# Design review: a nanobody against a ModE family regulator

The target is a putative ModE family transcriptional regulator from Bacillota.

Target sequence, possibly a single domain: MKLESRFWIVQNGEKVFGRGPCILLKTIDRFGSLNKAAKELDMSYSKAWSIINRAERALGYSFLERETGGIDGGGSYLTVEGKAIVKAYEGFCKEAEESVEEIFKKYFKDI

Starting nanobody, numbered sequentially along the chain: DVQLQASGGGSVQAGGSLRLSCVASQNIFSIASSGWYRQVPGSQRERVALIVLSYTELAGSVEGRFTISRDNAKNSIYLQMNNLKPEDSAVYYCRAQHGRDYWGQGTQVTVSS

A model of the two together, with the target as the first chain:
Amino acid sequence: MKLESRFWIVQNGEKVFGRGPCILLKTIDRFGSLNKAAKELDMSYSKAWSIINRAERALGYSFLERETGGIDGGGSYLTVEGKAIVKAYEGFCKEAEESVEEIFKKYFKDI
Amino acid sequence: DVQLQASGGGSVQAGGSLRLSCVASQNIFSIASSGWYRQVPGSQRERVALIVLSYTELAGSVEGRFTISRDNAKNSIYLQMNNLKPEDSAVYYCRAQHGRDYWGQGTQVTVSS
Repeated sequence: MKLESRFWIVQNGEKVFGRGPCILLKTIDRFGSLNKAAKELDMSYSKAWSIINRAERALGYSFLERETGGIDGGGSYLTVEGKAIVKAYEGFCKEAEESVEEIFKKYFKDI
Repeated sequence: DVQLQASGGGSVQAGGSLRLSCVASQNIFSIASSGWYRQVPGSQRERVALIVLSYTELAGSVEGRFTISRDNAKNSIYLQMNNLKPEDSAVYYCRAQHGRDYWGQGTQVTVSS
């Protein structure tokens, strides 16, 4: 038997960051495009944009830089702040999951 | 409205140390993307250090010599500057970004040979 856990961050009763937004940011950085990342994750462009925008509004800085391109268009990449929130969230989750697993074993030691 | 006050600049010989302080009029550094920038007359401001959440980043030219830190209880960020070089001479500005950009007025650092 194992414990599964999920963590998300709330501001004023509204979810503003979590596993989904984190995966989306990483996918954007990998593909260089919000639109391609949305397609990869099987979500609409408007949903992906809303997820990012909500998190950006809550923290008060941008997670994405747009690369202006010529006739071929541009791309999207993580800002330093975008990289920082991804690293902070992933680091938090790793430590939190390890800690709650130890607590789980303490109280469910026969499983 | 947030106001930032930078201090701690001065003159020092090469190899010396200085510690810059930036105090905010209200609690902003706990969530803001904050940092230190420097400017030599005739040049654009360059980012020297950034702190956001638990993440810090230093410019390559100062890595290993400078350290950025934050004290939320004092509404402050700091730049510890060790092994200073003449090329570190500049006006140093603190910045906090949370919705808007907030800038301190700057503090002069002068490093002599």

All structures and binding effects described here are computed predictions, not experimental measurements.

## CDR2 and CDR1 against the target's helix and loop

Replacing binder Leu53 with Gln in CDR2 is predicted to destabilize the complex greatly. In the starting design, which serves as the template, Leu53 rests against Ile85 and Ala88 on a target helix. The variant cannot be placed reliably, plausibly because a polar amide suits this hydrophobic patch poorly.

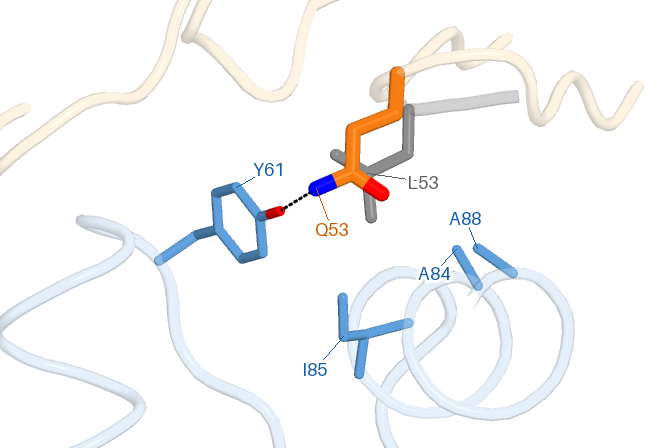
Leu53 to Gln, with the old side chain gray, the new one orange, and target Tyr61, Ala84, Ile85 and Ala88 blue. The close-ups each come from a single predicted structure, whose polar contacts are dashed; the discussion ignores those that don't recur across predictions.

Val52 to Thr with Glu57 to Asp, both in CDR2, gives a large predicted loss. In the template, Val52 meets the target's loop residue Tyr61, while Glu57 only grazes target Val80. No dependable pose emerges. A hydroxyl in a nonpolar contact may be costly, but neither replacement is tested alone.

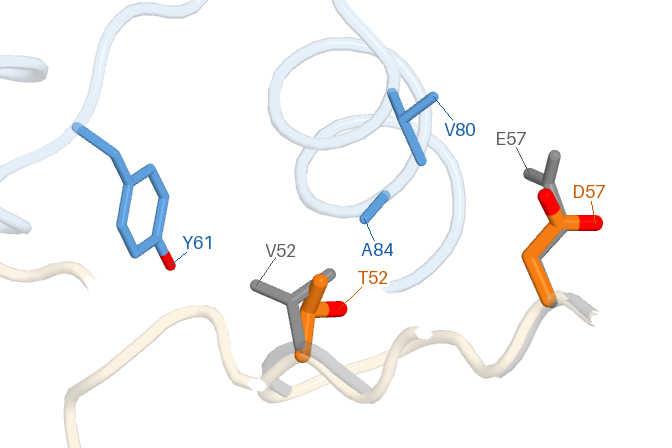
Val52 to Thr and Glu57 to Asp, overlaid on the template's pose near target Tyr61, Val80 and Ala84.

With Ser33 to Tyr in CDR1, the nanobody is much less likely to bind, by the model. The serine fits against target Tyr61 and Glu81 and hydrogen bonds to the latter. The variant's placement is uncertain, but a bulky ring probably cannot put its hydroxyl where serine does.

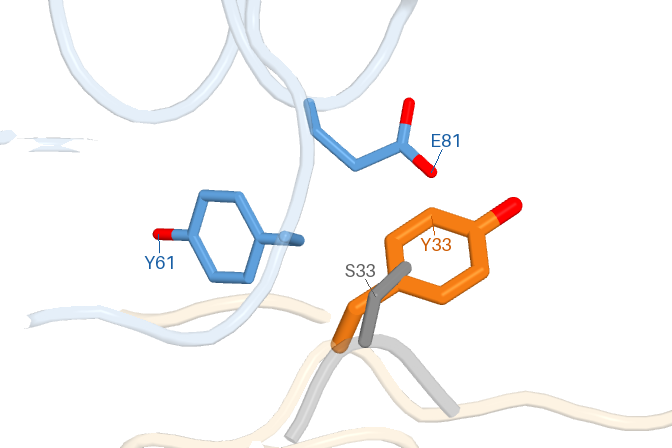
Ser33 to Tyr beside target Tyr61 and Glu81.

Ala32 to Leu in CDR1, together with Leu53 to Asn, is computed to be very unfavorable. Ala32 hardly reaches target Tyr61, whereas Leu53 covers target Ile85 and Ala88. The model finds no convincing arrangement, echoing the earlier polar replacement at 53, although the larger residue at 32 could contribute.

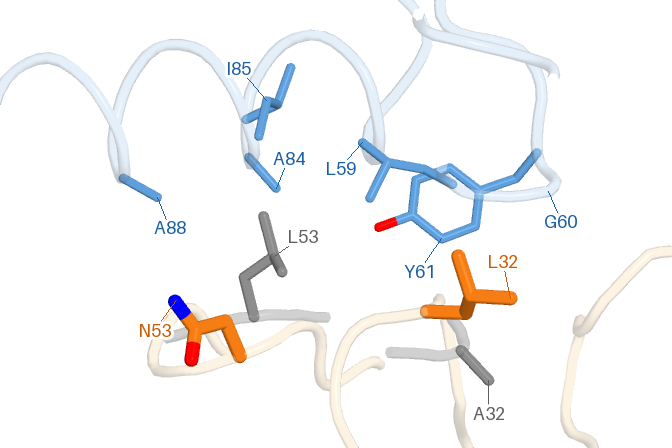
Leu53 to Asn and Ala32 to Leu, overlaid on the template's pose near target Leu59, Tyr61, Ile85 and Ala88.

## CDR3 and the other contacts around the target's loop

Ser54 to Thr in CDR2 with Gln97 to Arg in CDR3 is predicted to impair binding. Ser54 only brushes target Ala88, while Gln97 lies against target Tyr61. Disturbing the closer contact is a possible cause, but without a trustworthy pose the explanation stays open.

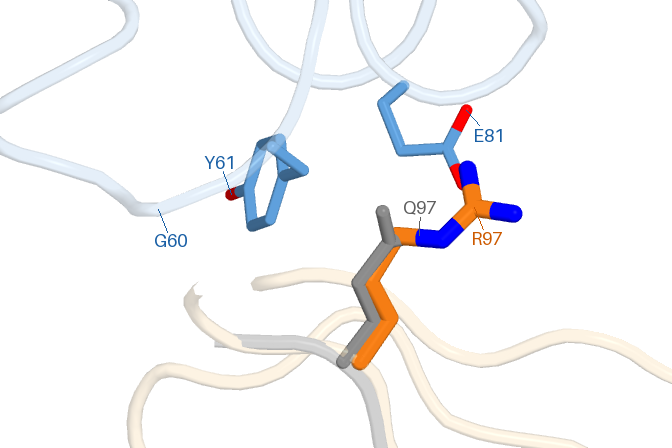
Gln97 to Arg near target Gly60, Tyr61 and Glu81.

Pairing Glu57 to Gly with Gly99 to Thr in CDR3 brings a predicted loss. Gly99 forms a backbone-to-backbone hydrogen bond with target Gly60, and Glu57 skims target Val80. The variant has no settled placement. Threonine may resist a backbone shape that glycine allows, or the new glycine may loosen CDR2.

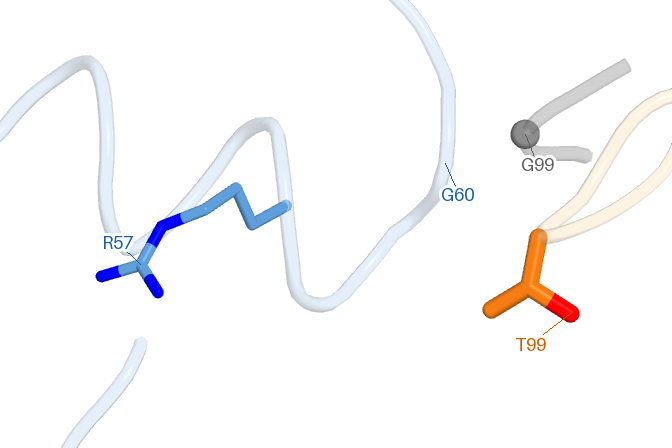
Gly99 to Thr near target Arg57 and Gly60.

Val52 to Glu is predicted to impair binding severely. Valine offers target Tyr61 a compact nonpolar surface, whereas glutamate would bring a negative charge near target Glu81. Repulsion and the cost of burying a charge are reasonable inferences, though the new contacts cannot be resolved.

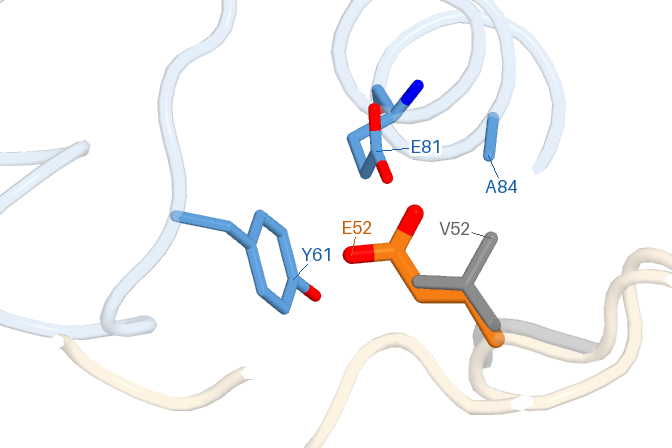
Val52 to Glu, overlaid on the template's pose near target Tyr61, Glu81 and Ala84.

Ala32 to Ser with Ser54 to Thr is predicted to stabilize the complex, and this variant becomes the template. Ser32 still only grazes target Tyr61, and Thr54 makes no lasting target contact. Elsewhere, binder Val52 gains target Glu81 and binder Leu53 gains target Ala84, while binder His98 stops packing against target Leu59. The pair may act indirectly by adjusting the loops, and neither can be credited alone.

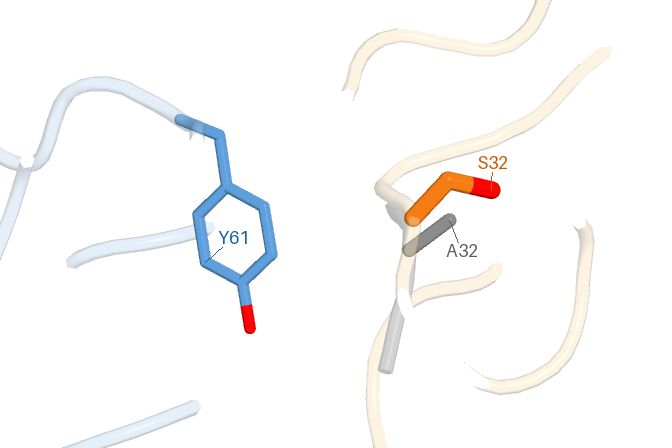
Ala32 to Ser beside target Tyr61.

## The helix face and the flank of target Tyr61

Leu53 to Phe with Tyr55 to Asn, both in CDR2, produces a large predicted loss. Phe53 keeps target Ile85 but loses Ala84. Asn55 still touches target Ala84 and hydrogen bonds to its backbone, but gives up the tyrosine's contact with target Lys87. Binder Val52 also reaches that alanine. The additions apparently fail to offset a poorer fit along the helix.

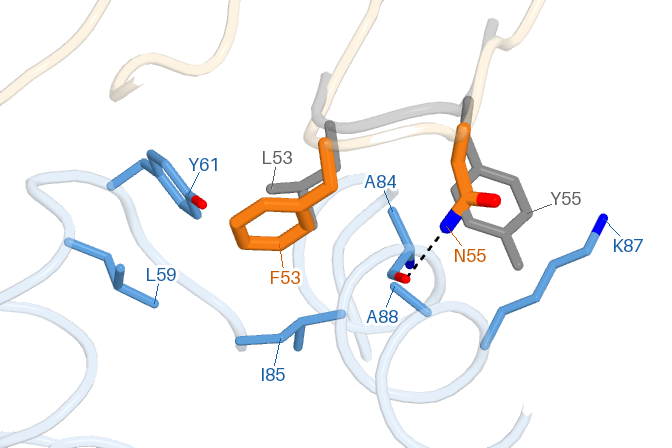
Leu53 to Phe and Tyr55 to Asn near target Ala84, Ile85, Lys87 and Ala88.

Reverting Ser32 to Ala while changing Gln97 to Tyr is computed to be unfavorable. Both positions keep their previous relation to target Tyr61. In CDR2, Leu53 trades target Ala84 for Ala88, Val52 picks up target Ala84, and Glu57 loses its packing against target Val80. The binder seems to shift, but these contacts do not identify the responsible replacement.

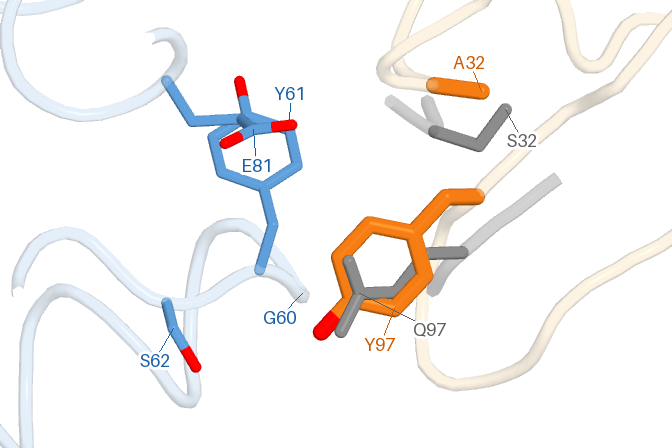
Gln97 to Tyr and Ser32 to Ala near target Gly60, Tyr61, Ser62 and Glu81.

## CDR2 around target Val80 and Glu81

Glu57 to Tyr yields a predicted gain and joins Ser32 and Thr54 in the template. Both the old and new side chains lie against target Val80. An aromatic ring is probably a better partner than a carboxylate for valine's methyl groups.

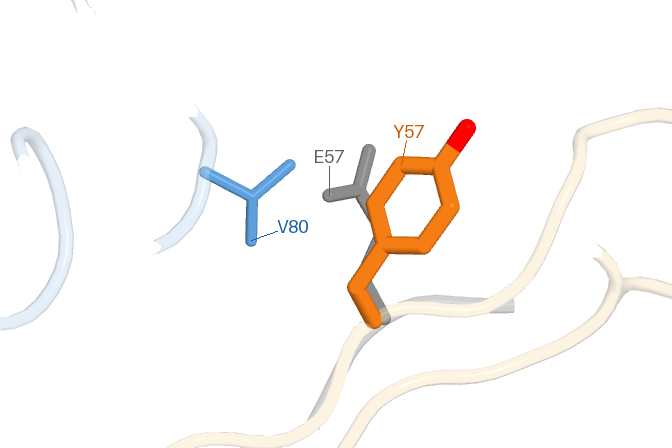
Glu57 to Tyr beside target Val80.

Val52 to Ile makes the nanobody less likely to bind, by the model. Isoleucine retains target Tyr61 and Glu81 and adds Ala84, so lost contacts do not explain the result. The extra carbon may crowd a space that valine already fills.

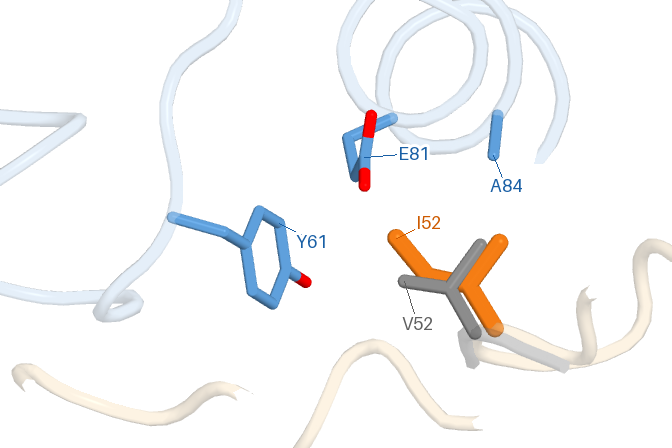
Val52 to Ile among target Tyr61, Glu81 and Ala84.

Combining Val52 to Ile with Gln97 to Leu is predicted to destabilize the complex. Ile52 adds target Val80 and Ala84, and Leu97 stays against target Tyr61. Binder Tyr55 gains target Val80 but loses target Ala88 and a hydrogen bond to the backbone of target Lys87. Ile52 is unfavorable alone, and Leu97 does not rescue it.

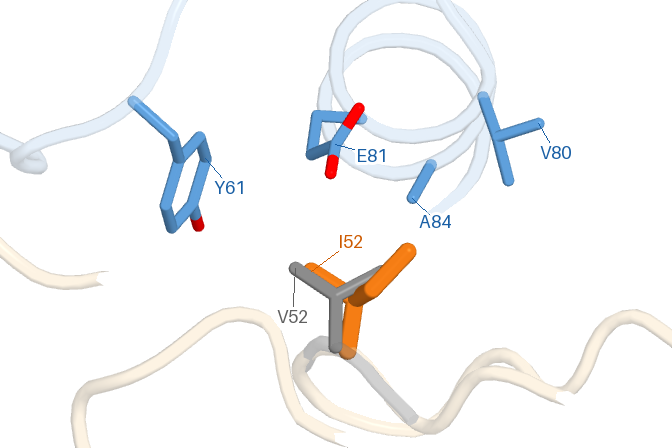
Val52 to Ile among target Tyr61, Val80, Glu81 and Ala84.

For Leu50 to Asp in CDR2, the result is a predicted loss. Leucine sits against target Val80 and Glu81. Aspartate gives up that packing and puts its negative charge close to the same glutamate, which likely repels it.

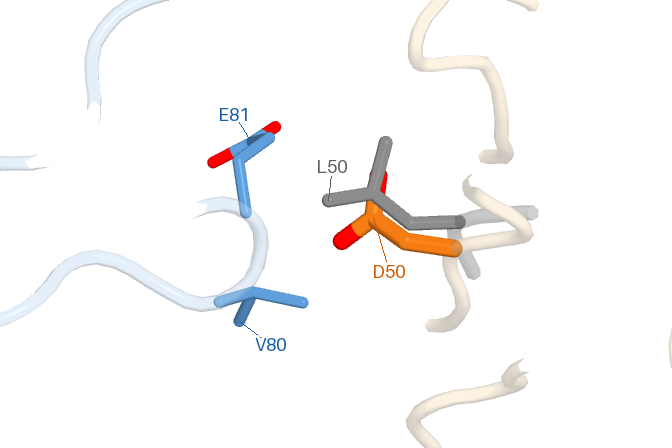
Leu50 to Asp beside target Val80 and Glu81.

## The center and rim of the interface

Ser33 to Gly with Tyr55 to Phe is computed to be strongly unfavorable. In the template, Ser33 hydrogen bonds to target Glu81, and Tyr55 lies along target Ala84, Lys87 and Ala88, bonding to the lysine's backbone. Each replacement removes a hydroxyl, so lost hydrogen bonds may be responsible, though the modelled pose is too uncertain to tell.

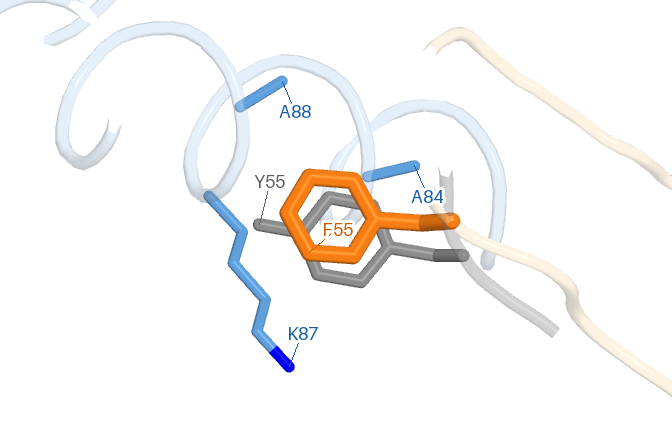
Tyr55 to Phe near target Ala84, Lys87 and Ala88.

Leu50 to Phe with Leu53 to Lys leaves the nanobody far less likely to bind, by the model. Leu50 normally covers target Val80 and Glu81, and Leu53 covers target Ala84 and Ile85. No reliable complex emerges. Excess bulk at 50, a charge on the hydrophobic patch at 53, or both could account for this.

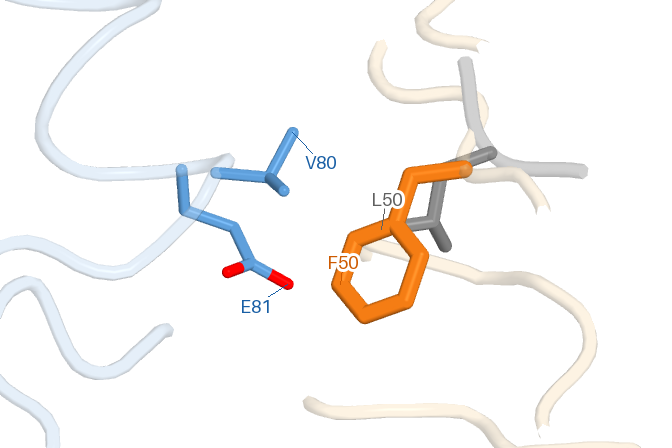
Leu50 to Phe beside target Val80 and Glu81.

Ser33 to Asp with Leu53 to Ser is predicted to destabilize the complex greatly. With no credible pose, the explanation rests on the template. Aspartate would confront target Glu81 with a like charge in place of a hydrogen bond donor, and serine would offer target Ala84 and Ile85 little nonpolar surface.

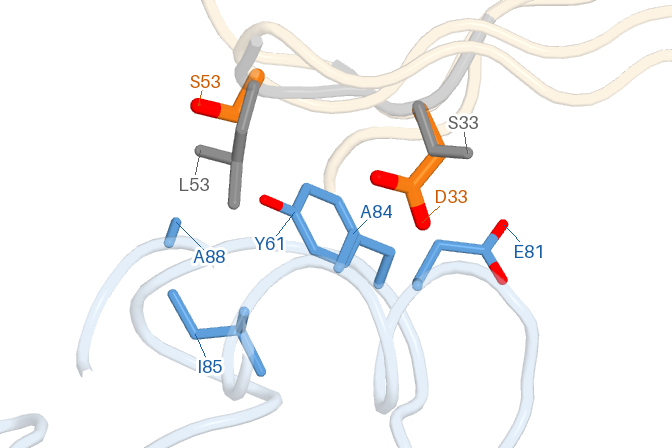
Ser33 to Asp and Leu53 to Ser, overlaid on the template's pose near target Tyr61, Glu81, Ala84 and Ile85.

Tyr55 to Ser with Gln97 to Lys is predicted to improve binding, and both enter the template. Ser55 keeps target Ala84 but gives up Lys87 and Ala88, including the backbone hydrogen bond. Lys97 remains against target Tyr61. Meanwhile, binder Val52 gains target Ala84 and binder Leu53 gains target Ala88. A smaller residue at 55 may let CDR2 settle closer, and lysine may interact well with the aromatic ring, but their contributions are not separated.

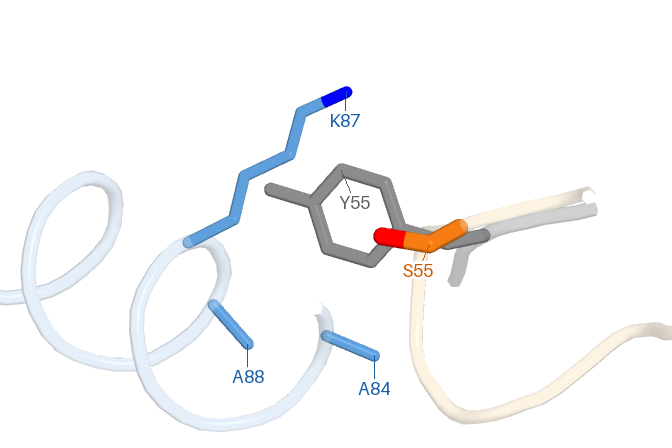
Tyr55 to Ser near target Ala84, Lys87 and Ala88.

## The whole interface

The best design carries Ala32 to Ser, Ser54 to Thr, Tyr55 to Ser, Glu57 to Tyr and Gln97 to Lys. It shows a large predicted gain over the start, with moderate confidence in the modelled interface.

Final sequence: DVQLQASGGGSVQAGGSLRLSCVASQNIFSISSSGWYRQVPGSQRERVALIVLTSTYLAGSVEGRFTISRDNAKNSIYLQMNNLKPEDSAVYYCRAKHGRDYWGQGTQVTVSS

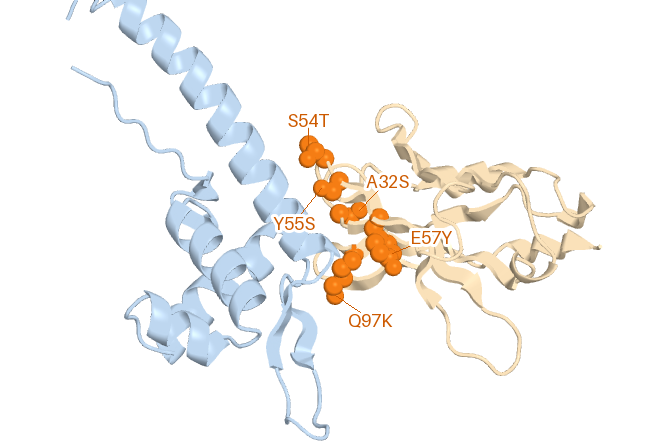
The final complex, with the target pale blue, the binder pale orange, and side chains that differ from the start as orange spheres.

The predictions favor a nonpolar CDR2 surface against the target helix: binder Leu50 and Tyr57 on target Val80, binder Val52 among target Tyr61, Glu81 and Ala84, and binder Leu53 across target Ala84, Ile85 and Ala88. Tyr57 is the only replacement with an isolated predicted gain. Fit appears to matter as well as hydrophobicity, since even isoleucine at 52 is disfavored.

They also favor keeping a small hydrogen bond donor, Ser33, facing target Glu81. In CDR3, His98 and Gly99 hydrogen bond to the backbones of target Leu59 and Gly60, respectively, while Lys97 lies against target Tyr61. Binder Ser55 with Lys97, and Ser32 with Thr54, are supported only as pairs.

The predictions argue against acidic side chains at binder positions 50 and 52, near target Glu81, against a bulky ring at 33, and against polar residues at 53, where every variant lacking leucine shows a large predicted loss.